Editing a nanobody against a BrnT family toxin

The target, a BrnT family toxin from Fuerstiella: MSWDSIIWDFEAGGNVDKVHEHGLTQDDVENALIDPVSHGISRSSGRDIIWGFALDGRLIAVPYDEIDEFTVKPVTAWYDED

The starting nanobody, numbered sequentially along its chain: EVQLVESGGGLVQTGGSLRLSCTASGSISSFYVMGWYRQVPGTQYELVAGISSSGNIKYEDSVKGRFTISRDNAKNTLYLQMNSLKPEDTGMYYCAGRDRETLKKSWGQGTQVTVSS

A model of the two together, with the target as the first chain:
């Protein structure tokens, strides 16, 4: 299943702030979501996680909520390289 | 696996321009993300510019407005147009990409850029 839109919250404490706190941009996160490497489920929260590459070629993890069939909302993102 | 070969480096005066090319042995769509990296001797590699398969672009702050990354999918070639060159841009420039099959970064052999005062 693919989605048509990605929700960004620009208010203080929203997901834009959370992504920026880890040195990532919205474009990095969107690239991972539209061209993913893998998908998983958080064991602690049951939330979907996508892994993909940021624009600097480094692997990132993106937990997200599926708002509806066509819409997702990233929660945060971080570099997840080993 | 797809191989990468850089060309276009050389010696140029401050304020000059160079165009780097990176030719792939196969389709450049075989990468998640491609980019140009540079290394000054005794330092780590730093990203100069990256481009995703969907066309999203990121530049290092020090090159914004002076360098332009682009690609030609039909020729399987990645480009870096470098304008308004400064001595600080001197270094070995590498093309690299995240291979979809191996997930490893495939590197070219590099091309030297030297900017004289």
């Amino acid at each position: 299943m693919s989605w048509d839109s990605i929700i960004w919250d620009f208010e203080a404490g929203g997901n834009v702030d959370k992504v920026h706190e880890h040195g990532l941009t919205q474009d990095d996160v969107e690239n991972a979501l539209i061209d993913p490497v893998s998908h998983g489920i958080s064991r602690s929260s049951g939330r979907d996680i996508i892994w993909g590459f940021a624009l600097d070629g480094r692997l990132i993890a993106v937990p997200y909520d599926e708002i509806d069939e066509f819409t997702v909302k990233p929660v945060t993102a971080w570099y997840d390289e080993d | 696996e797809v191989q990468l070969v850089e060309s276009g480096g050389g010696l140029v005066q401050t304020g000059g321009s160079l165009r780097l090319s990176c030719t792939a042995s196969g389709s450049i769509s075989s990468f998640y993300v491609m980019g140009w990296y540079r290394q000054v001797p005794g330092t780590q590699y730093e990203l100069v510019a990256g481009i995703s398969s969907s066309g999203n672009i990121k530049y290092e702050d020090s090159v914004k407005g002076r360098f332009t990354i682009s690609r030609d999918n039909a020729k399987n070639t990645l480009y870096l147009q470098m304008n308004s060159l400064k001595p600080e841009d001197t270094g070995m420039y590498y093309c690299a990409g995240r291979d979809r099959e191996t997930l490893k970064k495939s590197w070219g052999q590099g091309t030297q850029v030297t900017v004289s005062s």

Every structure and binding outcome here is a computational prediction, with nothing measured.

1. Binder R98, in CDR3, rests against target F53 and G57, hydrogen-bonds to the G57 backbone and forms a salt bridge with target E81. Will R98->G let the binder engage the target more strongly? Prediction: No, far less strongly. No reliable bound arrangement emerges. Glycine has no side chain to supply those contacts, and it may also loosen the loop. The starting design remains the incumbent.

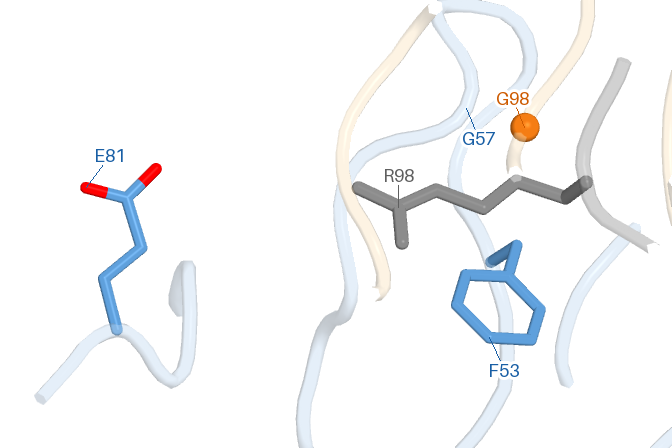
R98->G near target F53, G57 and E81, with the old side chain in gray, the new one in orange and target residues in blue. Dashes in these pictures mark polar contacts in a single prediction; the text goes by what most predictions agree on, which may be fewer bonds.

2. Binder S54, in CDR2, only grazes N31 and I34 on a target helix. How would you characterise the binding outcome of S54->I? Prediction: Improved binding. Isoleucine settles against both residues, probably burying surface that serine is too small to cover. Binder S52 and N56 add contacts with target N31 and D27 respectively, while binder R98 gives up its salt bridge to target E81. This candidate becomes the incumbent.

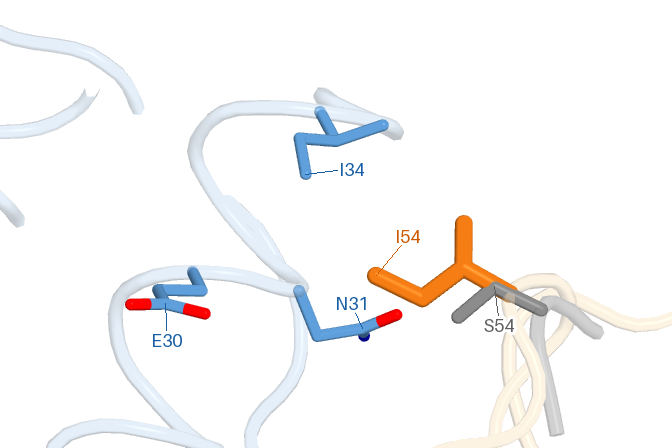
S54->I with target E30, N31 and I34.

3. In the incumbent, binder V33 of CDR1 leans on target F53. V33->I: keep or toss, binding-wise? Prediction: Toss; binding worsens. Isoleucine reaches target L55 and G57 as well as F53, but binder S52 and N56 lose their packing against target N31 and D27. The extra methyl group may nudge CDR2 away from the helix, so touching more residues need not mean fitting better.

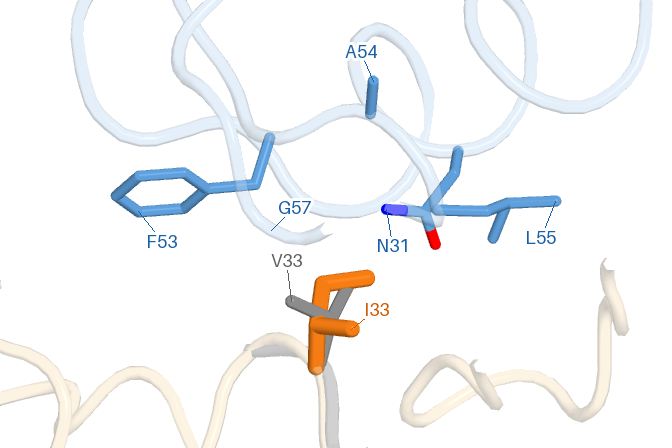
V33->I with target N31, F53, A54, L55 and G57.

4. Binder S53, in CDR2, hydrogen-bonds to target D35. Is S53->G a good idea or a bad idea for binding? Prediction: Neither, really. Binding holds about steady. Glycine makes no lasting contact, and binder R98 no longer packs against target G57. The serine's hydrogen bond seems to add little, perhaps because water serves the aspartate equally well. The incumbent retains S53.

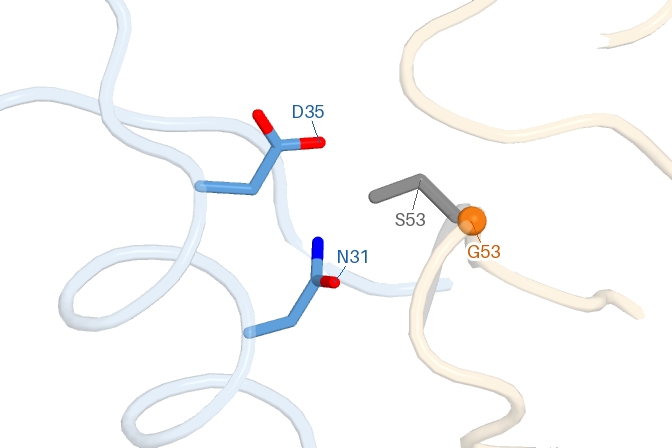
S53->G with target N31 and D35.

5. Binder R98 now lies against target F53 and G57 and hydrogen-bonds to the G57 backbone. Does R98->L leave binding intact? Prediction: No, it severely impairs binding. Leucine preserves both packing contacts but cannot make the hydrogen bond. Other contacts shift, including a new bond from binder K105 to the target D56 backbone, without making up the loss. Arginine's polar, charged tip probably matters beyond mere bulk, and R98 stays.

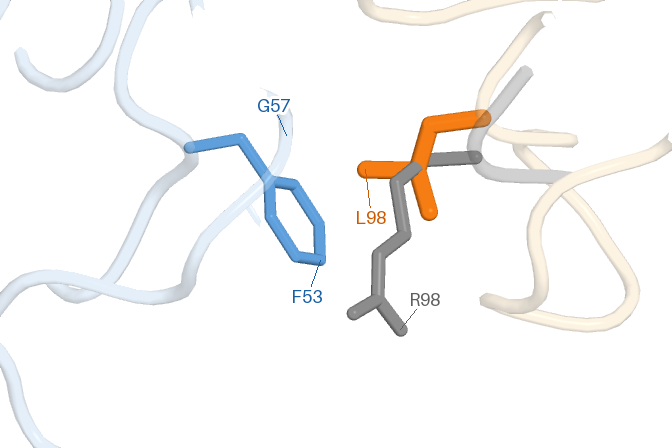
R98->L with target F53 and G57.

6. Binder G50, in CDR2, just brushes target L55. In which direction does G50->F shift affinity for the target? Prediction: Downward; affinity likely drops steeply. The candidate has no dependable placement on the target. An aromatic ring might seem a natural partner for leucine, but the glycine probably leaves room that the target's L55 loop needs. The edit is dropped.

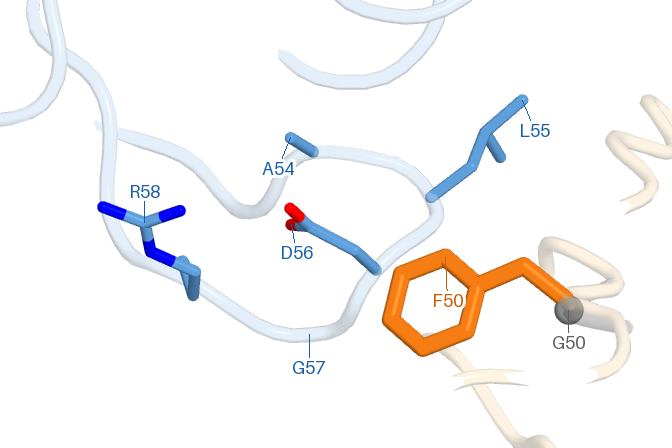
G50->F laid onto the incumbent's pose, with target A54, L55, D56, G57 and R58.

7. Binder N56, in CDR2, touches target D27 and L55 and hydrogen-bonds to the D27 backbone. Will N56->K let the binder engage the target more strongly? Prediction: Yes, more strongly. Lysine stretches across target D27, E30, N31 and L55, forming salt bridges with the two acids. Binder V33 shifts from target F53 to L55, and binder S52 packs less against target N31. Longer reach, with a tip that suits an acidic patch, likely explains the gain. K56 joins I54 in the incumbent.

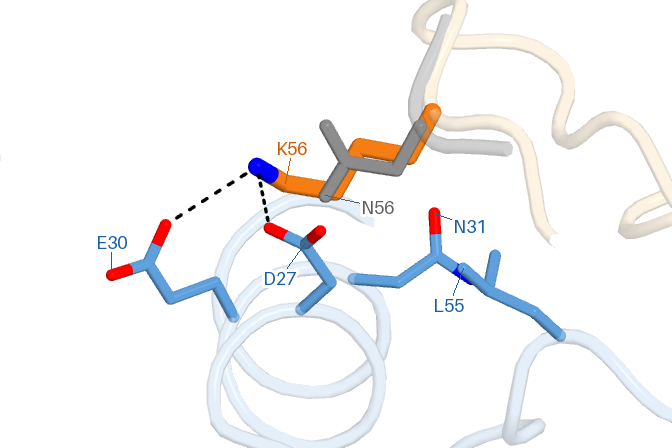
N56->K with target D27, E30, N31 and L55.

8. Binder V33 now sits against target L55. How would you characterise the binding outcome of V33->P? Prediction: Greatly impaired binding. No trustworthy complex is found. Proline is close to valine in size, but it removes a backbone NH and restricts the chain, which may distort the end of CDR1. Valine stays.

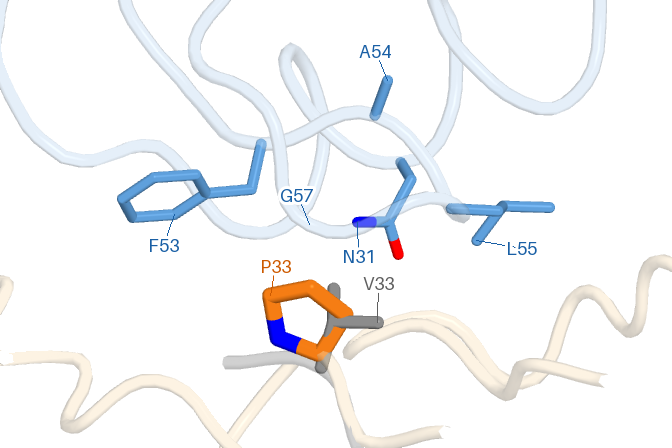
V33->P laid onto the incumbent's pose, with target N31, F53, A54, L55 and G57.

9. Binder R100, in CDR3, forms a salt bridge with target D35. R100->K: keep or toss, binding-wise? Prediction: Toss; binding worsens. Lysine makes the same salt bridge, so the contacts do not explain the decline. One possibility is that arginine's flat guanidinium group grips a carboxylate better than lysine's single amine does.

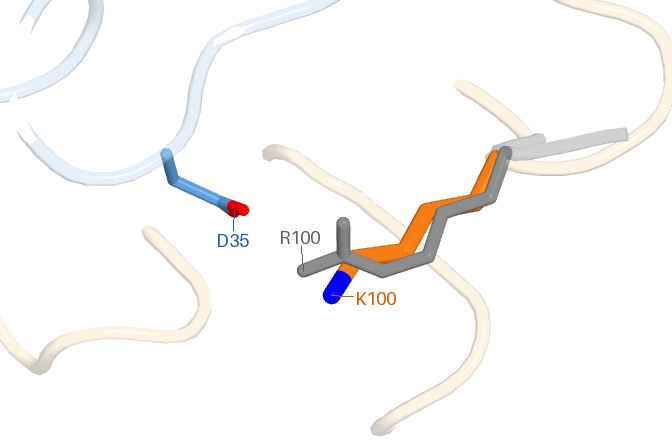
R100->K with target D35.

10. Binder I54 nestles against target N31 and I34. Is I54->S a good idea or a bad idea for binding? Prediction: Bad idea; binding drops. Serine once again only skims the two residues. This reversal agrees with candidate 2 and suggests that isoleucine's nonpolar bulk still helps with lysine at binder position 56. The incumbent keeps I54.

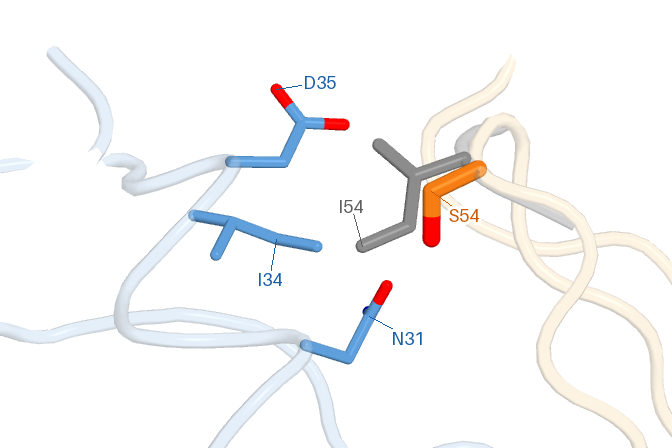
I54->S with target N31, I34 and D35.

11. Binder G50 has only glancing contact with target L55. Does G50->E leave binding intact? Prediction: No, it badly impairs binding. The binder has no convincing docked position. Since phenylalanine and glutamate differ so much in chemistry yet fare alike, lack of space is the simplest inference, though a negative charge near target D56 could add to the trouble. Glycine stays.

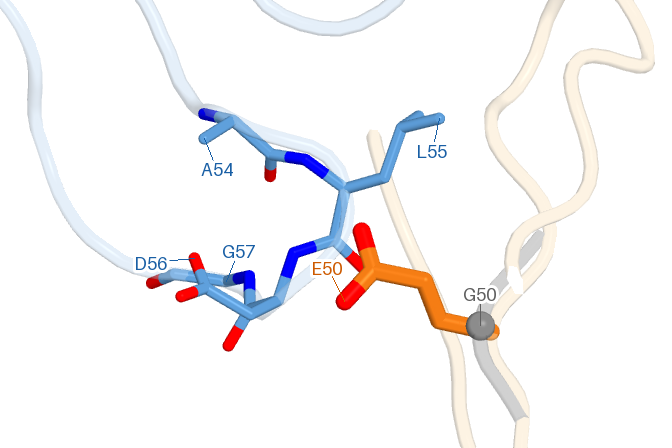
G50->E laid onto the incumbent's pose, with target A54, L55, D56 and G57.

12. Binder R100 pairs its positive charge with target D35. In which direction does R100->N shift affinity? Prediction: Downward; affinity likely drops sharply. The bound arrangement becomes too uncertain to read. Asparagine can donate hydrogen bonds, but it is short and neutral, so it probably cannot replace the salt bridge. The incumbent stands.

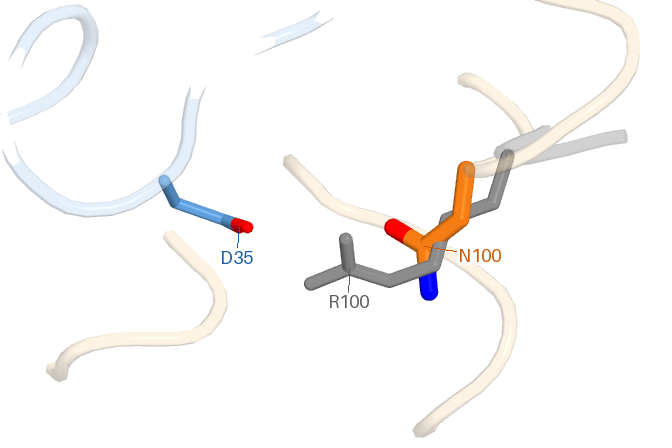
R100->N laid onto the incumbent's pose, with target D35.

13. Binder K56 lies along target D27, E30, N31 and L55, with salt bridges to D27 and E30. Will K56->E let the binder engage the target more strongly? Prediction: No, less strongly. Glutamate still touches target D27 and L55 but brings a negative charge close to both acids. Binder I54 loses its packing against target N31, while binder V33 regains target F53. Repulsion and reduced coverage of the helix are the likely causes, and the edit is discarded.

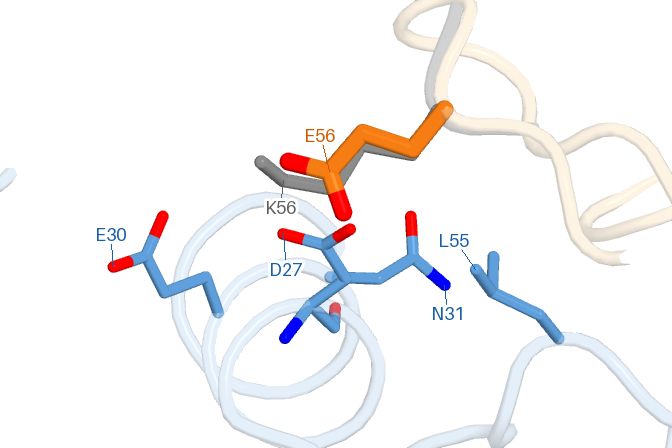
K56->E with target D27, E30, N31 and L55.

14. The contact made by binder R100 is still its salt bridge to target D35. How would you characterise the binding outcome of R100->Y? Prediction: Greatly impaired binding. No credible complex results. Tyrosine offers length and a hydroxyl group but no charge. With both neutral replacements costing far more than lysine, positive charge appears to be the main need here. R100 remains.

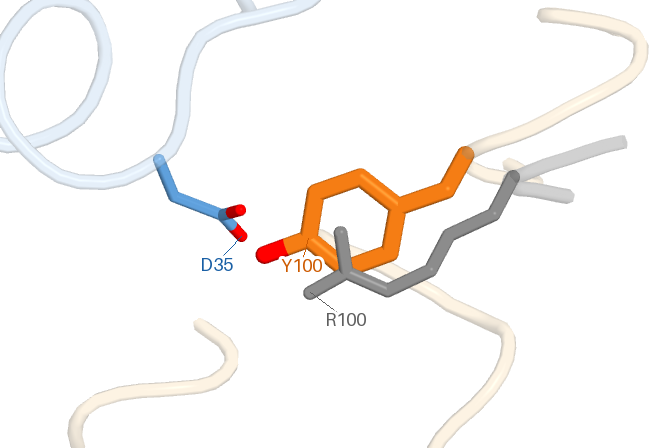
R100->Y laid onto the incumbent's pose, with target D35.

15. Binder K56 holds salt bridges to target D27 and E30 and also contacts target N31 and L55. K56->Y: keep or toss, binding-wise? Prediction: Keep; binding improves. Tyrosine covers all four residues, extends to target I34 and hydrogen-bonds to E30. The salt bridges are thus dispensable: a broad ring with a polar tip seems to suit this surface better still. This candidate becomes the incumbent.

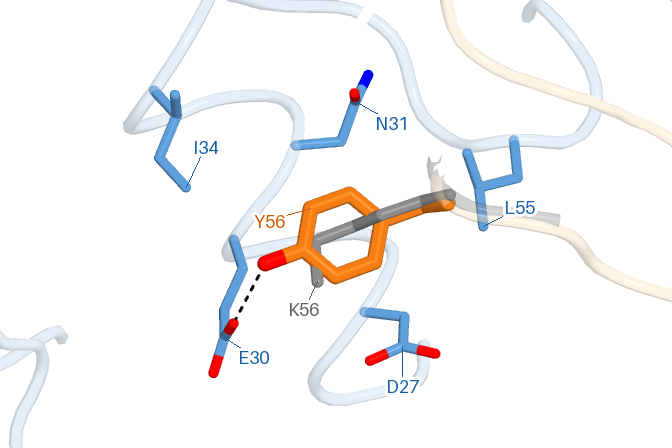
K56->Y with target D27, E30, N31, I34 and L55.

16. Binder V33 now contacts both target F53 and L55. Is V33->A a good idea or a bad idea for binding? Prediction: Bad idea; binding drops drastically. The candidate cannot be placed on the target with confidence. Removing two methyl groups probably leaves a gap beside these hydrophobic residues. Taken with isoleucine and proline, this suggests a site closely matched to valine's size and shape, and V33 stays.

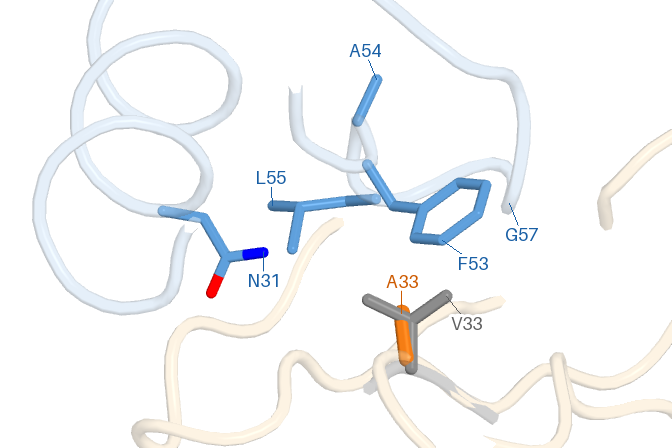
V33->A laid onto the incumbent's pose, with target N31, F53, A54, L55 and G57.

The best design overall is candidate 15, which carries S54->I/N56->Y relative to the start. Its interface is modelled with confidence, and it is predicted to bind far better than the starting nanobody.

Its sequence: EVQLVESGGGLVQTGGSLRLSCTASGSISSFYVMGWYRQVPGTQYELVAGISSIGYIKYEDSVKGRFTISRDNAKNTLYLQMNSLKPEDTGMYYCAGRDRETLKKSWGQGTQVTVSS

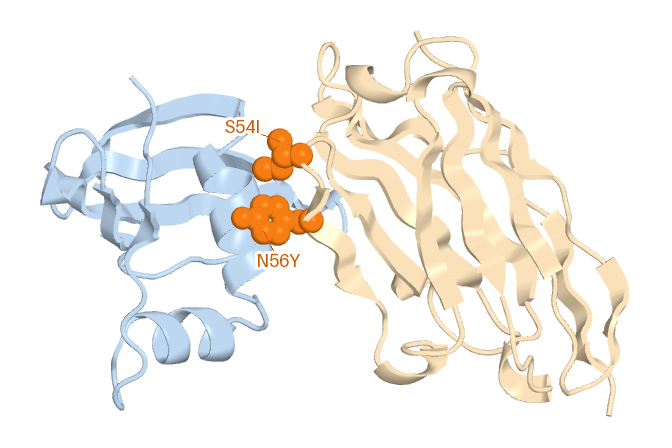
The final complex, with the target in pale blue, the binder in pale orange and the side chains that differ from the start as orange spheres.

What does this target want from a binder? The predictions favor fuller coverage of the target helix bearing D27, E30, N31 and I34. That means nonpolar bulk such as isoleucine at binder position 54, and a large side chain able to bond with target E30 at position 56, where tyrosine leads and lysine follows. They also favor arginine at binder position 98, against target F53 and the G57 backbone, and at position 100, opposite target D35. Near target F53 and L55, they favor valine at binder position 33 and glycine at 50.

Binder S53 appears to contribute little. Binder Y32, Y37, L47, S52, K58, L103 and K105 also meet the target in the final model, but their importance is untested. The predictions argue against a negative charge at binder position 56, a return to serine at 54, large side chains at 50, changes of size or shape at 33, and replacing either interface arginine, especially with a neutral residue.